The target is the retrotransposon gag domain-containing protein from Austropuccinia psidii MF-1.

Target sequence: MKAPECLDGTQPFKVRNFIQSCQLIFHNDPEKFSQDRNKVLYATSFLIDRTAKWIEPYLSNLTNQDPNYLLNSWKLFQSQLSTSFGDPNEVRKAEEELDSLRMEEGGHVSLYISFFRSLVS

Starting nanobody, numbered sequentially along the chain: QVQLQESGGGLVQPGGSLRLSCAASGDIRSNLLSGWYRQSPGKQRELVATILFDGKIRHVYSVKGRFTISRENAKNAWYLQMNSLKPEDTGVYYCHALDEKNRNSWGQGTQVTVSS

In silico complex, binder last:
């Protein structure tokens, strides 16, 4: 199993691949990653430089049990990572594809094609 | 739930060194996180350094290059080597463990004072 590449926050196009790599690892060890906190702590171990500095304040409050706290939600973590360090053009392109698919009759076929394109690595 | 005991604190001049030790009462290999925090007067407790369950080490930027966390699994212990100490490093240092069930354990704290 290949570990995720470390993420320094200087190459926004790498954020999506980082998240996908983490998710593959979580899938292959569901007992270790049964709780979102374990997922998020694992991912933070690969954050360096700018992304490490970004996560430091959250790591100082490990006793916070609020489900909306960043370290307690994998969904929130990947959203905030993408917003803070991701490629804004990829977010805009994904929104444009969703809007286009909602305007088409039979959009289920179009979503299927987009799904395959997004999973190719 | 493990019990944690710090040692190695004290008074040191700026530029000096100290080595903190954390002894755990049980096996530390299954910990999600083993680490060091500090609390300066009038401030909240803050992270200093951690070792995660996959063995990766992290130091916060304010201590990077000066402090080194390390772990001895066979002794159920981890350490903080503190070099080039500055007055702003003054505070109470706590060792911390987060176990596989996400339970927190804290030591009692050891005072580190950096002054001339």
């Amino acid at each position: 199993m290949k570990a995720p590449e470390c993420l320094d926050g200087t190459q926004p196009f790498k954020v999506r691949n980082f998240i996908q790599s983490c998710q593959l690892i979580f899938h292959n060890d569901p007992e270790k990653f049964s709780q979102d906190r374990n997922k998020v702590l694992y991912a933070t171990s690969f954050l360096i430089d700018r992304t490490a500095k970004w996560i430091e304040p959250y790591l100082s409050n490990l006793t916070n049990q609020d489900p909306n706290y960043l370290l307690n939600s994998w969904k929130l973590f990947q959203s905030q990572l993408s917003t803070s360090f991701g490629d804004p053009n990829e977010v805009r392109k994904a929104e444009e594809e969703l809007d286009s698919l909602r305007m088409e009759e039979g959009g289920h076929v179009s979503l299927y094609i987009s799904f395959f394109r997004s999973l190719v690595s | 739930q493990v019990q944690l005991q710090e040692s190695g604190g004290g008074l040191v001049q700026p530029g000096g060194s100290l080595r903190l030790s954390c002894a755990a009462s049980g096996d530390i290999r299954s910990n999600l996180l083993s680490g060091w925090y500090r609390q300066s007067p009038g401030k909240q407790r803050e992270l200093v350094a951690t070792i995660l369950f996959d063995g990766k080490i992290r130091h916060v930027y304010s201590v990077k290059g000066r402090f080194t966390i390390s772990r001895e699994n066979a002794k159920n212990a981890w350490y903080l080597q503190m070099n080039s100490l500055k007055p702003e490093d003054t505070g109470v240092y706590y060792c911390h463990a987060l176990d596989e069930k996400n339970r927190n354990s804290w030591g009692q704290g050891t005072q580190v004072t950096v002054s001339s």

All structures and binding effects here are computed predictions that still await experimental testing.

If the starting nanobody acquires L32F/F53R/N104Q, which way does binding move? Downward, the prediction says. The original L32 rests against target N38, F53 against target K32, F33 and Y42, and N104 against target T63. The variant cannot be placed reliably. Arginine may suit that partly aromatic patch poorly, but three simultaneous substitutions leave the cause open.

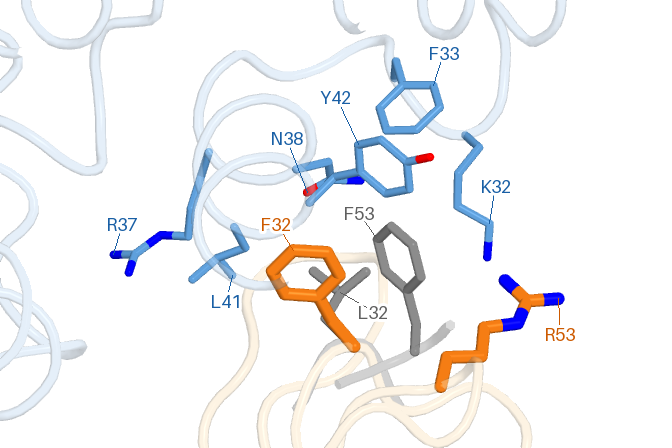
F53R and L32F laid onto the earlier pose, with old side chains gray, new ones orange and target residues, including K32, F33, N38 and Y42, blue. These views use one predicted model apiece and draw its polar contacts as dashes; a bond that most other predictions lack is treated as absent in the text.

Does L33H weaken or strengthen the association? It is predicted to weaken it. The CDR1 leucine makes a hydrophobic contact with target L62, and the histidine version has no dependable pose. A more polar side chain is probably less at home on this greasy surface.

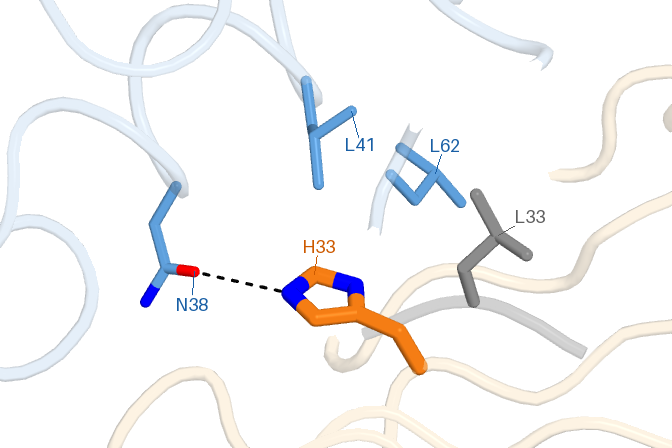
L33H beside target N38, L41 and L62.

Would ordering F53W/R58V/N102D give me a better binder? No, a worse one is expected. Besides enlarging the ring at 53, it removes R58, which hydrogen-bonds to the backbone of target T44 and L47, and N102, which hydrogen-bonds to target Q35 and N38. Valine cannot form such side-chain bonds, though with no trustworthy pose the blame cannot be assigned.

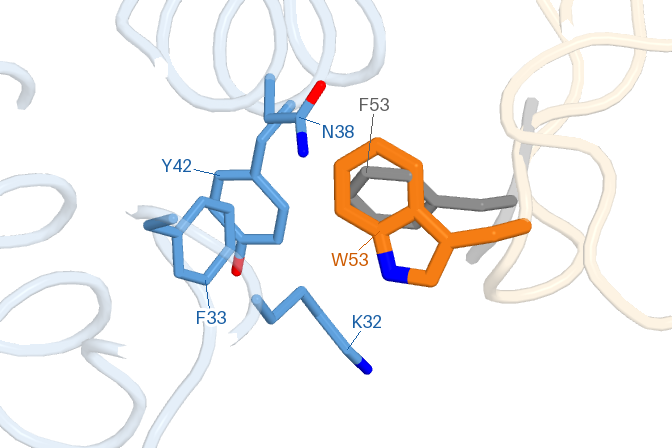
F53W with target K32, F33, N38 and Y42.

If L52F were the only difference, would binding stay the same? No, predicted binding rises sharply. In CDR2, the leucine touches target S45, while phenylalanine reaches both T44 and S45. The broader ring probably covers this helical surface better, even though binder F53 loses target F33 and binder H96 loses target L62. This becomes the working design.

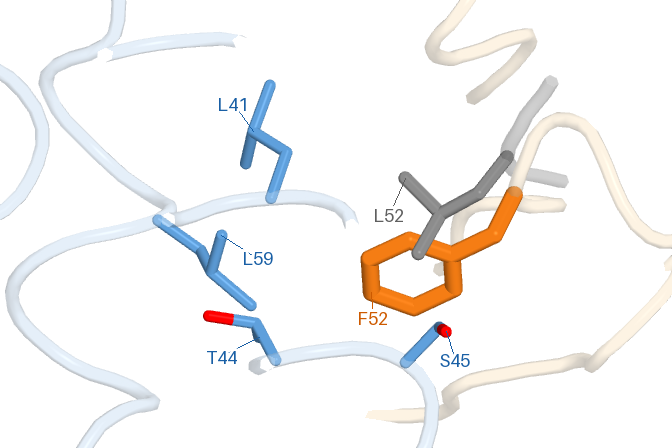
L52F near target L41, T44, S45 and L59.

Suppose the working design acquires F52L/F53Y/K56R: where does binding go? Most likely down. Leucine at 52 meets target L41 and Y42 instead of T44 and S45, and Y53 keeps target K32 but loses Y42. R56 adds hydrogen bonds to target S45 as binder D54 loses its own. Undoing the helpful phenylalanine is a plausible cause.

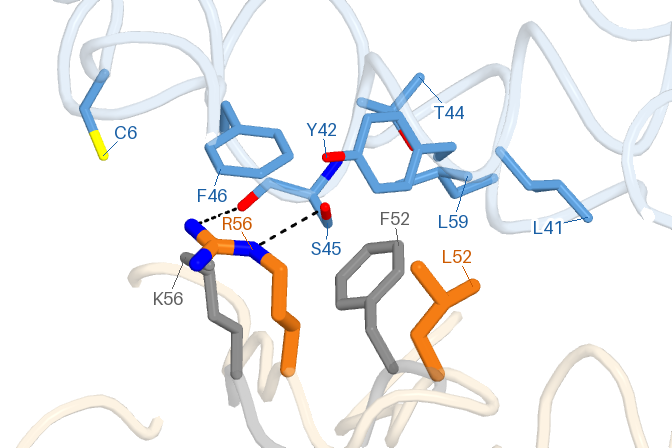
K56R and F52L among target L41, Y42, T44, S45 and F46.

Does L32F/F52G/E100N loosen or tighten the association? It tightens it in the model. L32, which by now touches target L41, gives way to a ring that spreads across target K32, F33 and N38, and binder F53 regains target F33. Glycine gives up the contacts at 52, while N100 keeps the backbone hydrogen bond to target N38. The new CDR1 ring may outweigh the loss, though it is not tested alone. All three substitutions carry forward.

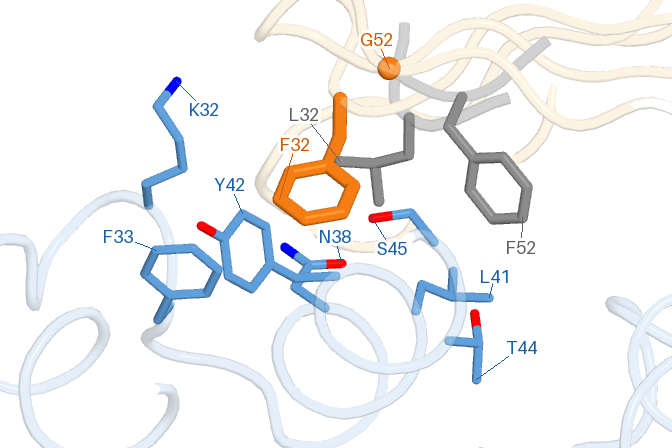
L32F and F52G with target K32, F33, N38, T44 and S45.

Would G52F/R58Q/N104Q be a better binder to order? Yes, by prediction. Where glycine made no lasting contact, F52 lies against target L41, Y42 and S45. Q58 gives up arginine's reach to target L47 and L59 but hydrogen-bonds to both the backbone and side chain of T44. Q104, longer than the asparagine that grazed target L62, bonds to that residue's backbone.

Binder D54 also gains a hydrogen bond to target Y42, while N100 loses its bond to target N38. The added ring and well-placed amides may all contribute, and this becomes the working design.

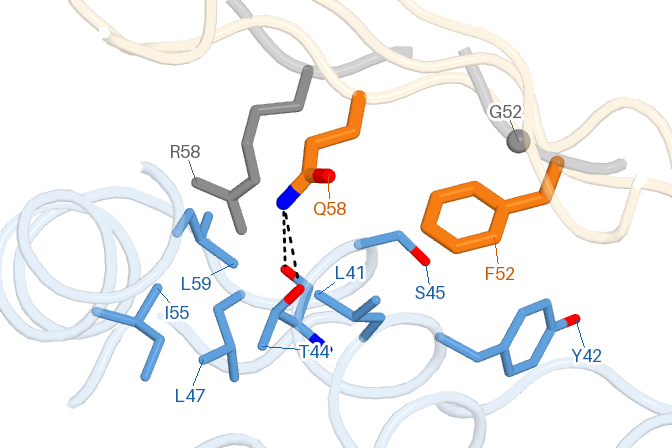
R58Q and G52F beside target L41, Y42, T44 and S45.

With F53R/Q58L/D99L as the only differences, would binding hold steady? No, a steep fall is predicted, and the pose becomes uncertain. D99 only brushes target N38, so the likelier costs are the F53 ring on target K32, F33 and Y42 and the hydrogen bonds from Q58 to target T44.

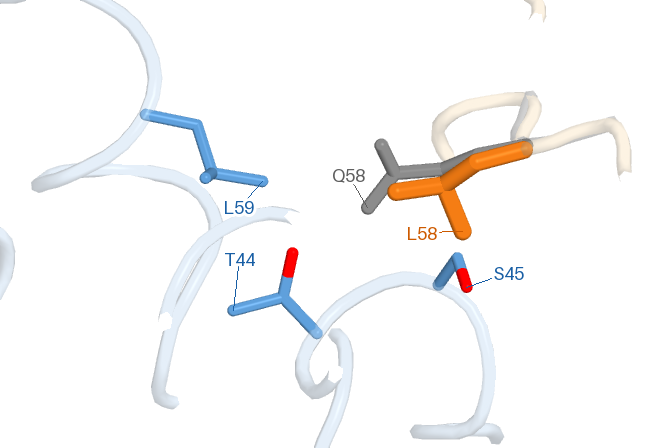
Q58L laid onto the earlier pose near target T44, S45 and L59.

Which way would F32M/L33F/F52D move binding? Far downward, most likely. It removes two rings that share target Y42 and enlarges L33, which now touches target L41. No convincing pose emerges. Putting a charged aspartate beside the target's hydrophobic L41 could be especially costly.

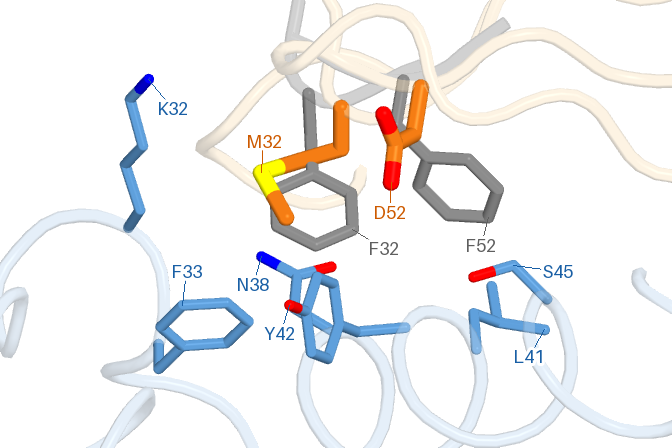
F32M and F52D with target K32, F33, L41, Y42 and S45.

Does F53E weaken or strengthen the association? It greatly weakens the modelled association. Glutamate forms a salt bridge with target K32 but abandons F33 and Y42, and binder F52 and D54 lose target Y42 as well. An exposed charge pair apparently cannot replace a ring that also supports its neighbors' contacts.

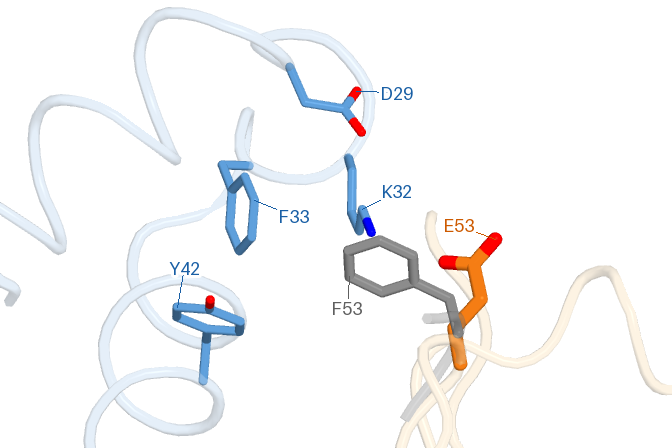
F53E among target D29, K32, F33 and Y42.

Would ordering F32Y/F53T/D99Y get me a better binder? No, the forecast is a much worse one, with no reliable placement. F32 and F53 both cover target K32, F33 and Y42, and this design adds a hydroxyl to one while shrinking the other. Either could spoil the fit, as could a bulky tyrosine at 99, near target N38.

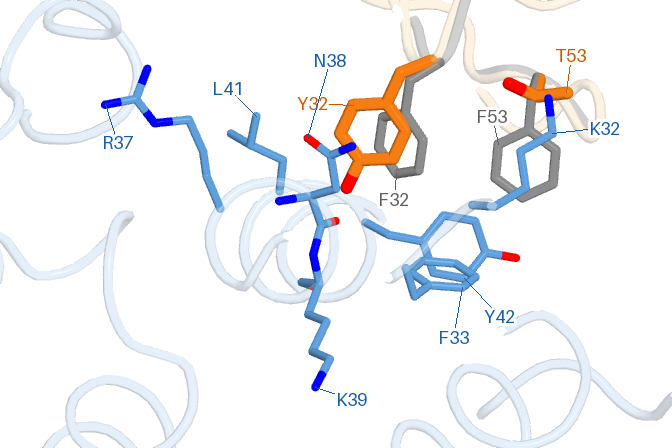
F32Y and F53T laid onto the earlier pose by target K32, F33, N38 and Y42.

If only Q58L/D99L/Q104M changed, would binding remain the same? No, it is expected to drop a long way. L58 still touches target S45 and M104 still touches target L62, but the glutamines' hydrogen bonds to target T44 and L62 disappear. L99 makes no lasting contact, and binder K56 loses its bond to the backbone of target S45. Hydrophobic contact seems a poor exchange for these polar links.

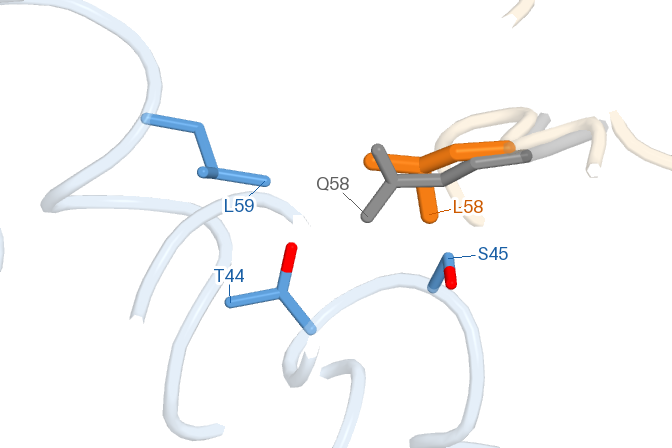
Q58L beside target T44, S45 and L59.

If the working design takes on S34M/Q58R/N100D, where does binding head? Downward, in the calculation. Position 34 stays out of contact. R58 bonds to the backbone of target T44 and L47 but lacks glutamine's bond to the T44 side chain. D100 loses asparagine's contact with target K32, and binder K56 loses its backbone bond to target S45. These small losses may add up.

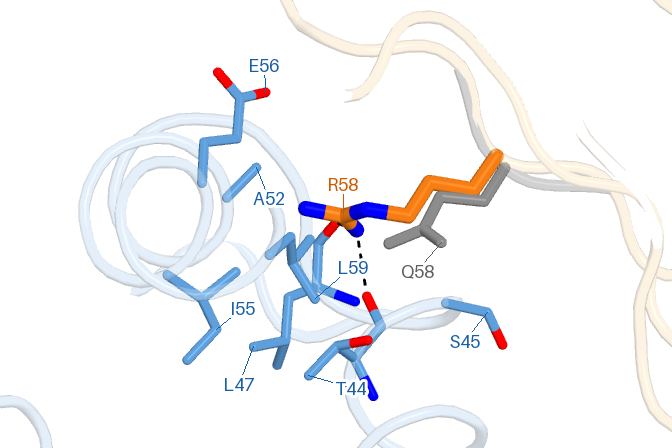
Q58R with target T44, S45, L47 and L59.

Is the association weaker or stronger with F32H/F52V/D54S? Much weaker, by prediction, and the pose is unresolved. F32, F52 and D54 all meet target Y42, through two rings and a hydrogen bond. Smaller or more polar replacements probably leave that tyrosine poorly enclosed.

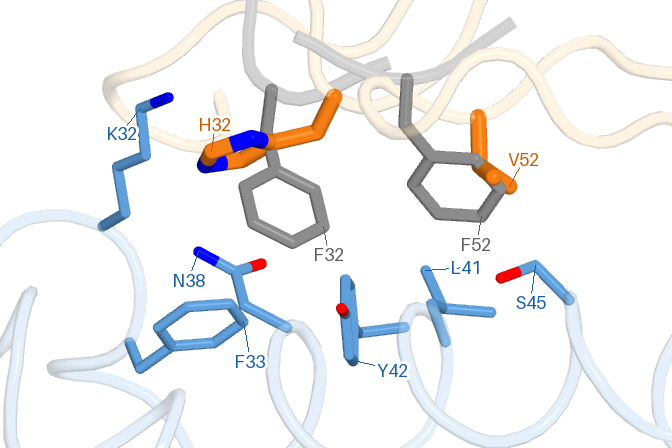
F32H and F52V around target F33, N38, L41, Y42 and S45.

Would I get a better binder by ordering F52W/D54N/L98P? No, a far worse one is predicted. The binder shifts, with W52 reaching target T44 and L59 but leaving Y42, and N54 bonding to the backbone of target S45 instead of Y42. Binder F53 slips off target K32 and F33. Tryptophan may be too bulky here, though proline, which loses L98's light touch on target N38 and L41, could also reshape CDR3.

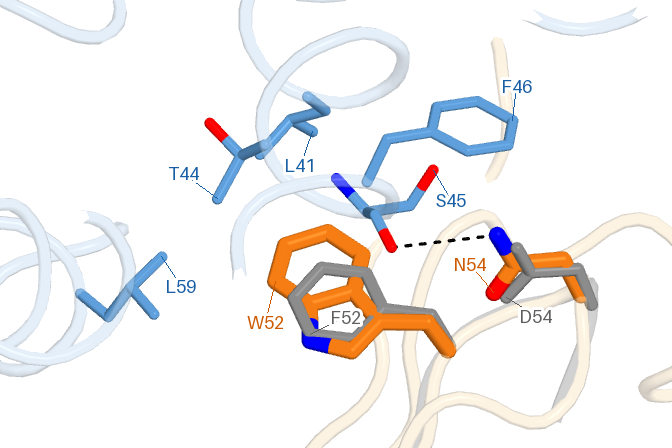
F52W and D54N, with the old binder laid onto the new pose, near target L41, T44, S45 and L59.

If F53Y were the only difference, would binding stay the same? Yes, it is predicted to stay about level. Tyrosine keeps phenylalanine's contacts with target K32, F33 and Y42, suggesting that the ring does the work and the hydroxyl adds little. The working design keeps F53.

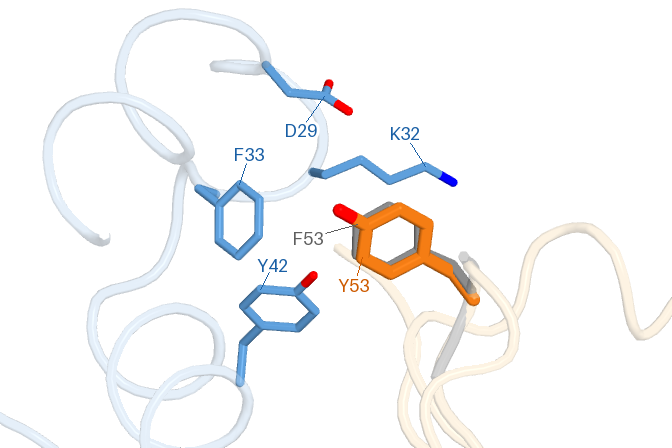
F53Y among target D29, K32, F33 and Y42.

In which direction would F32M/F52G/N102F push binding? Steeply down, most likely, and no pose can be trusted. N102 only skims target Q35, R37 and Q65, a polar setting for phenylalanine. Glycine at 52 appeared in an earlier improvement, but alongside F32, so losing both rings together may be the trouble.

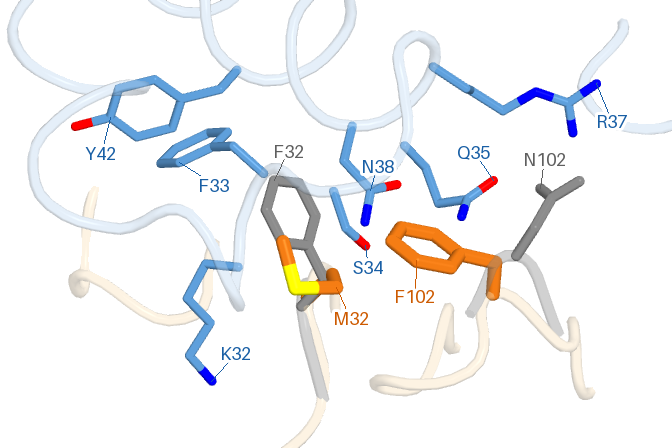
F32M and N102F laid onto the earlier pose near target K32, F33, Q35, R37 and N38.

Does L33R weaken or strengthen the association? It weakens it severely in the prediction. Arginine leaves leucine's partner, target L41, and hydrogen-bonds to the backbone of target L47. The binder shifts, and its framework loses the contacts of Y37 with target L59 and L62 and of binder L47 with target L59. As with histidine, polarity seems unwelcome at 33.

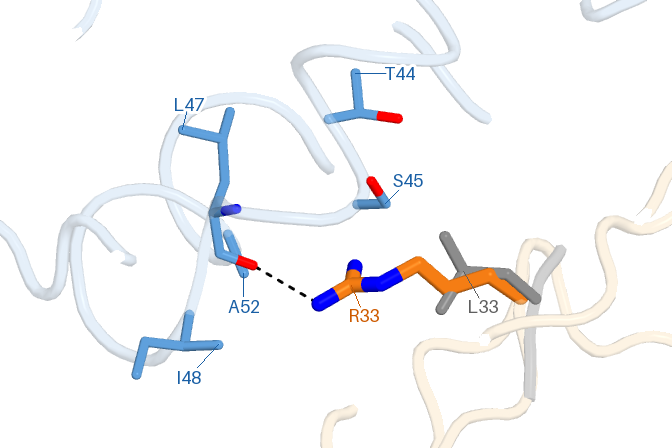
L33R, with the old binder laid onto the new pose, beside target T44, S45 and L47.

The best design overall carries L32F/L52F/R58Q/E100N/N104Q. Its modelled interface is confident, and its predicted binding is far better than that of the starting nanobody.

Final sequence: QVQLQESGGGLVQPGGSLRLSCAASGDIRSNFLSGWYRQSPGKQRELVATIFFDGKIQHVYSVKGRFTISRENAKNAWYLQMNSLKPEDTGVYYCHALDNKNRQSWGQGTQVTVSS

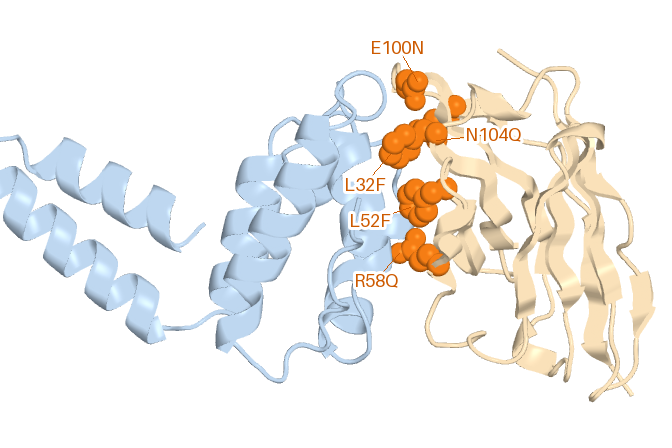
The final complex, with the target pale blue, the binder pale orange and side chains that differ from the start as orange spheres.

The predictions favor a cluster of rings around target Y42. Binder F32 and F53 also cover target K32 and F33, while F52 extends to target L41 and S45. Tyrosine serves about equally at 53, and leucine at 33 beats both polar replacements tried alone.

Around that cluster, they favor hydrogen bonds from binder D54 to target Y42, K56 to target S45, Q58 to target T44 and Q104 to target L62, with N100 resting against target K32. Support for these comes from the modelled contacts and from combined substitutions. The binder's framework residues Y37, L47, V60 and Y61, never varied, hold the target stretch from K53 to L62.

The models argue against arginine or histidine at 33 and glutamate at 53 and, less directly, against removing several rings at once, tryptophan at 52 and hydrophobic replacements for the two glutamines. On this target, a new salt bridge or hydrogen bond is not predicted to pay for disrupting the hydrophobic contacts.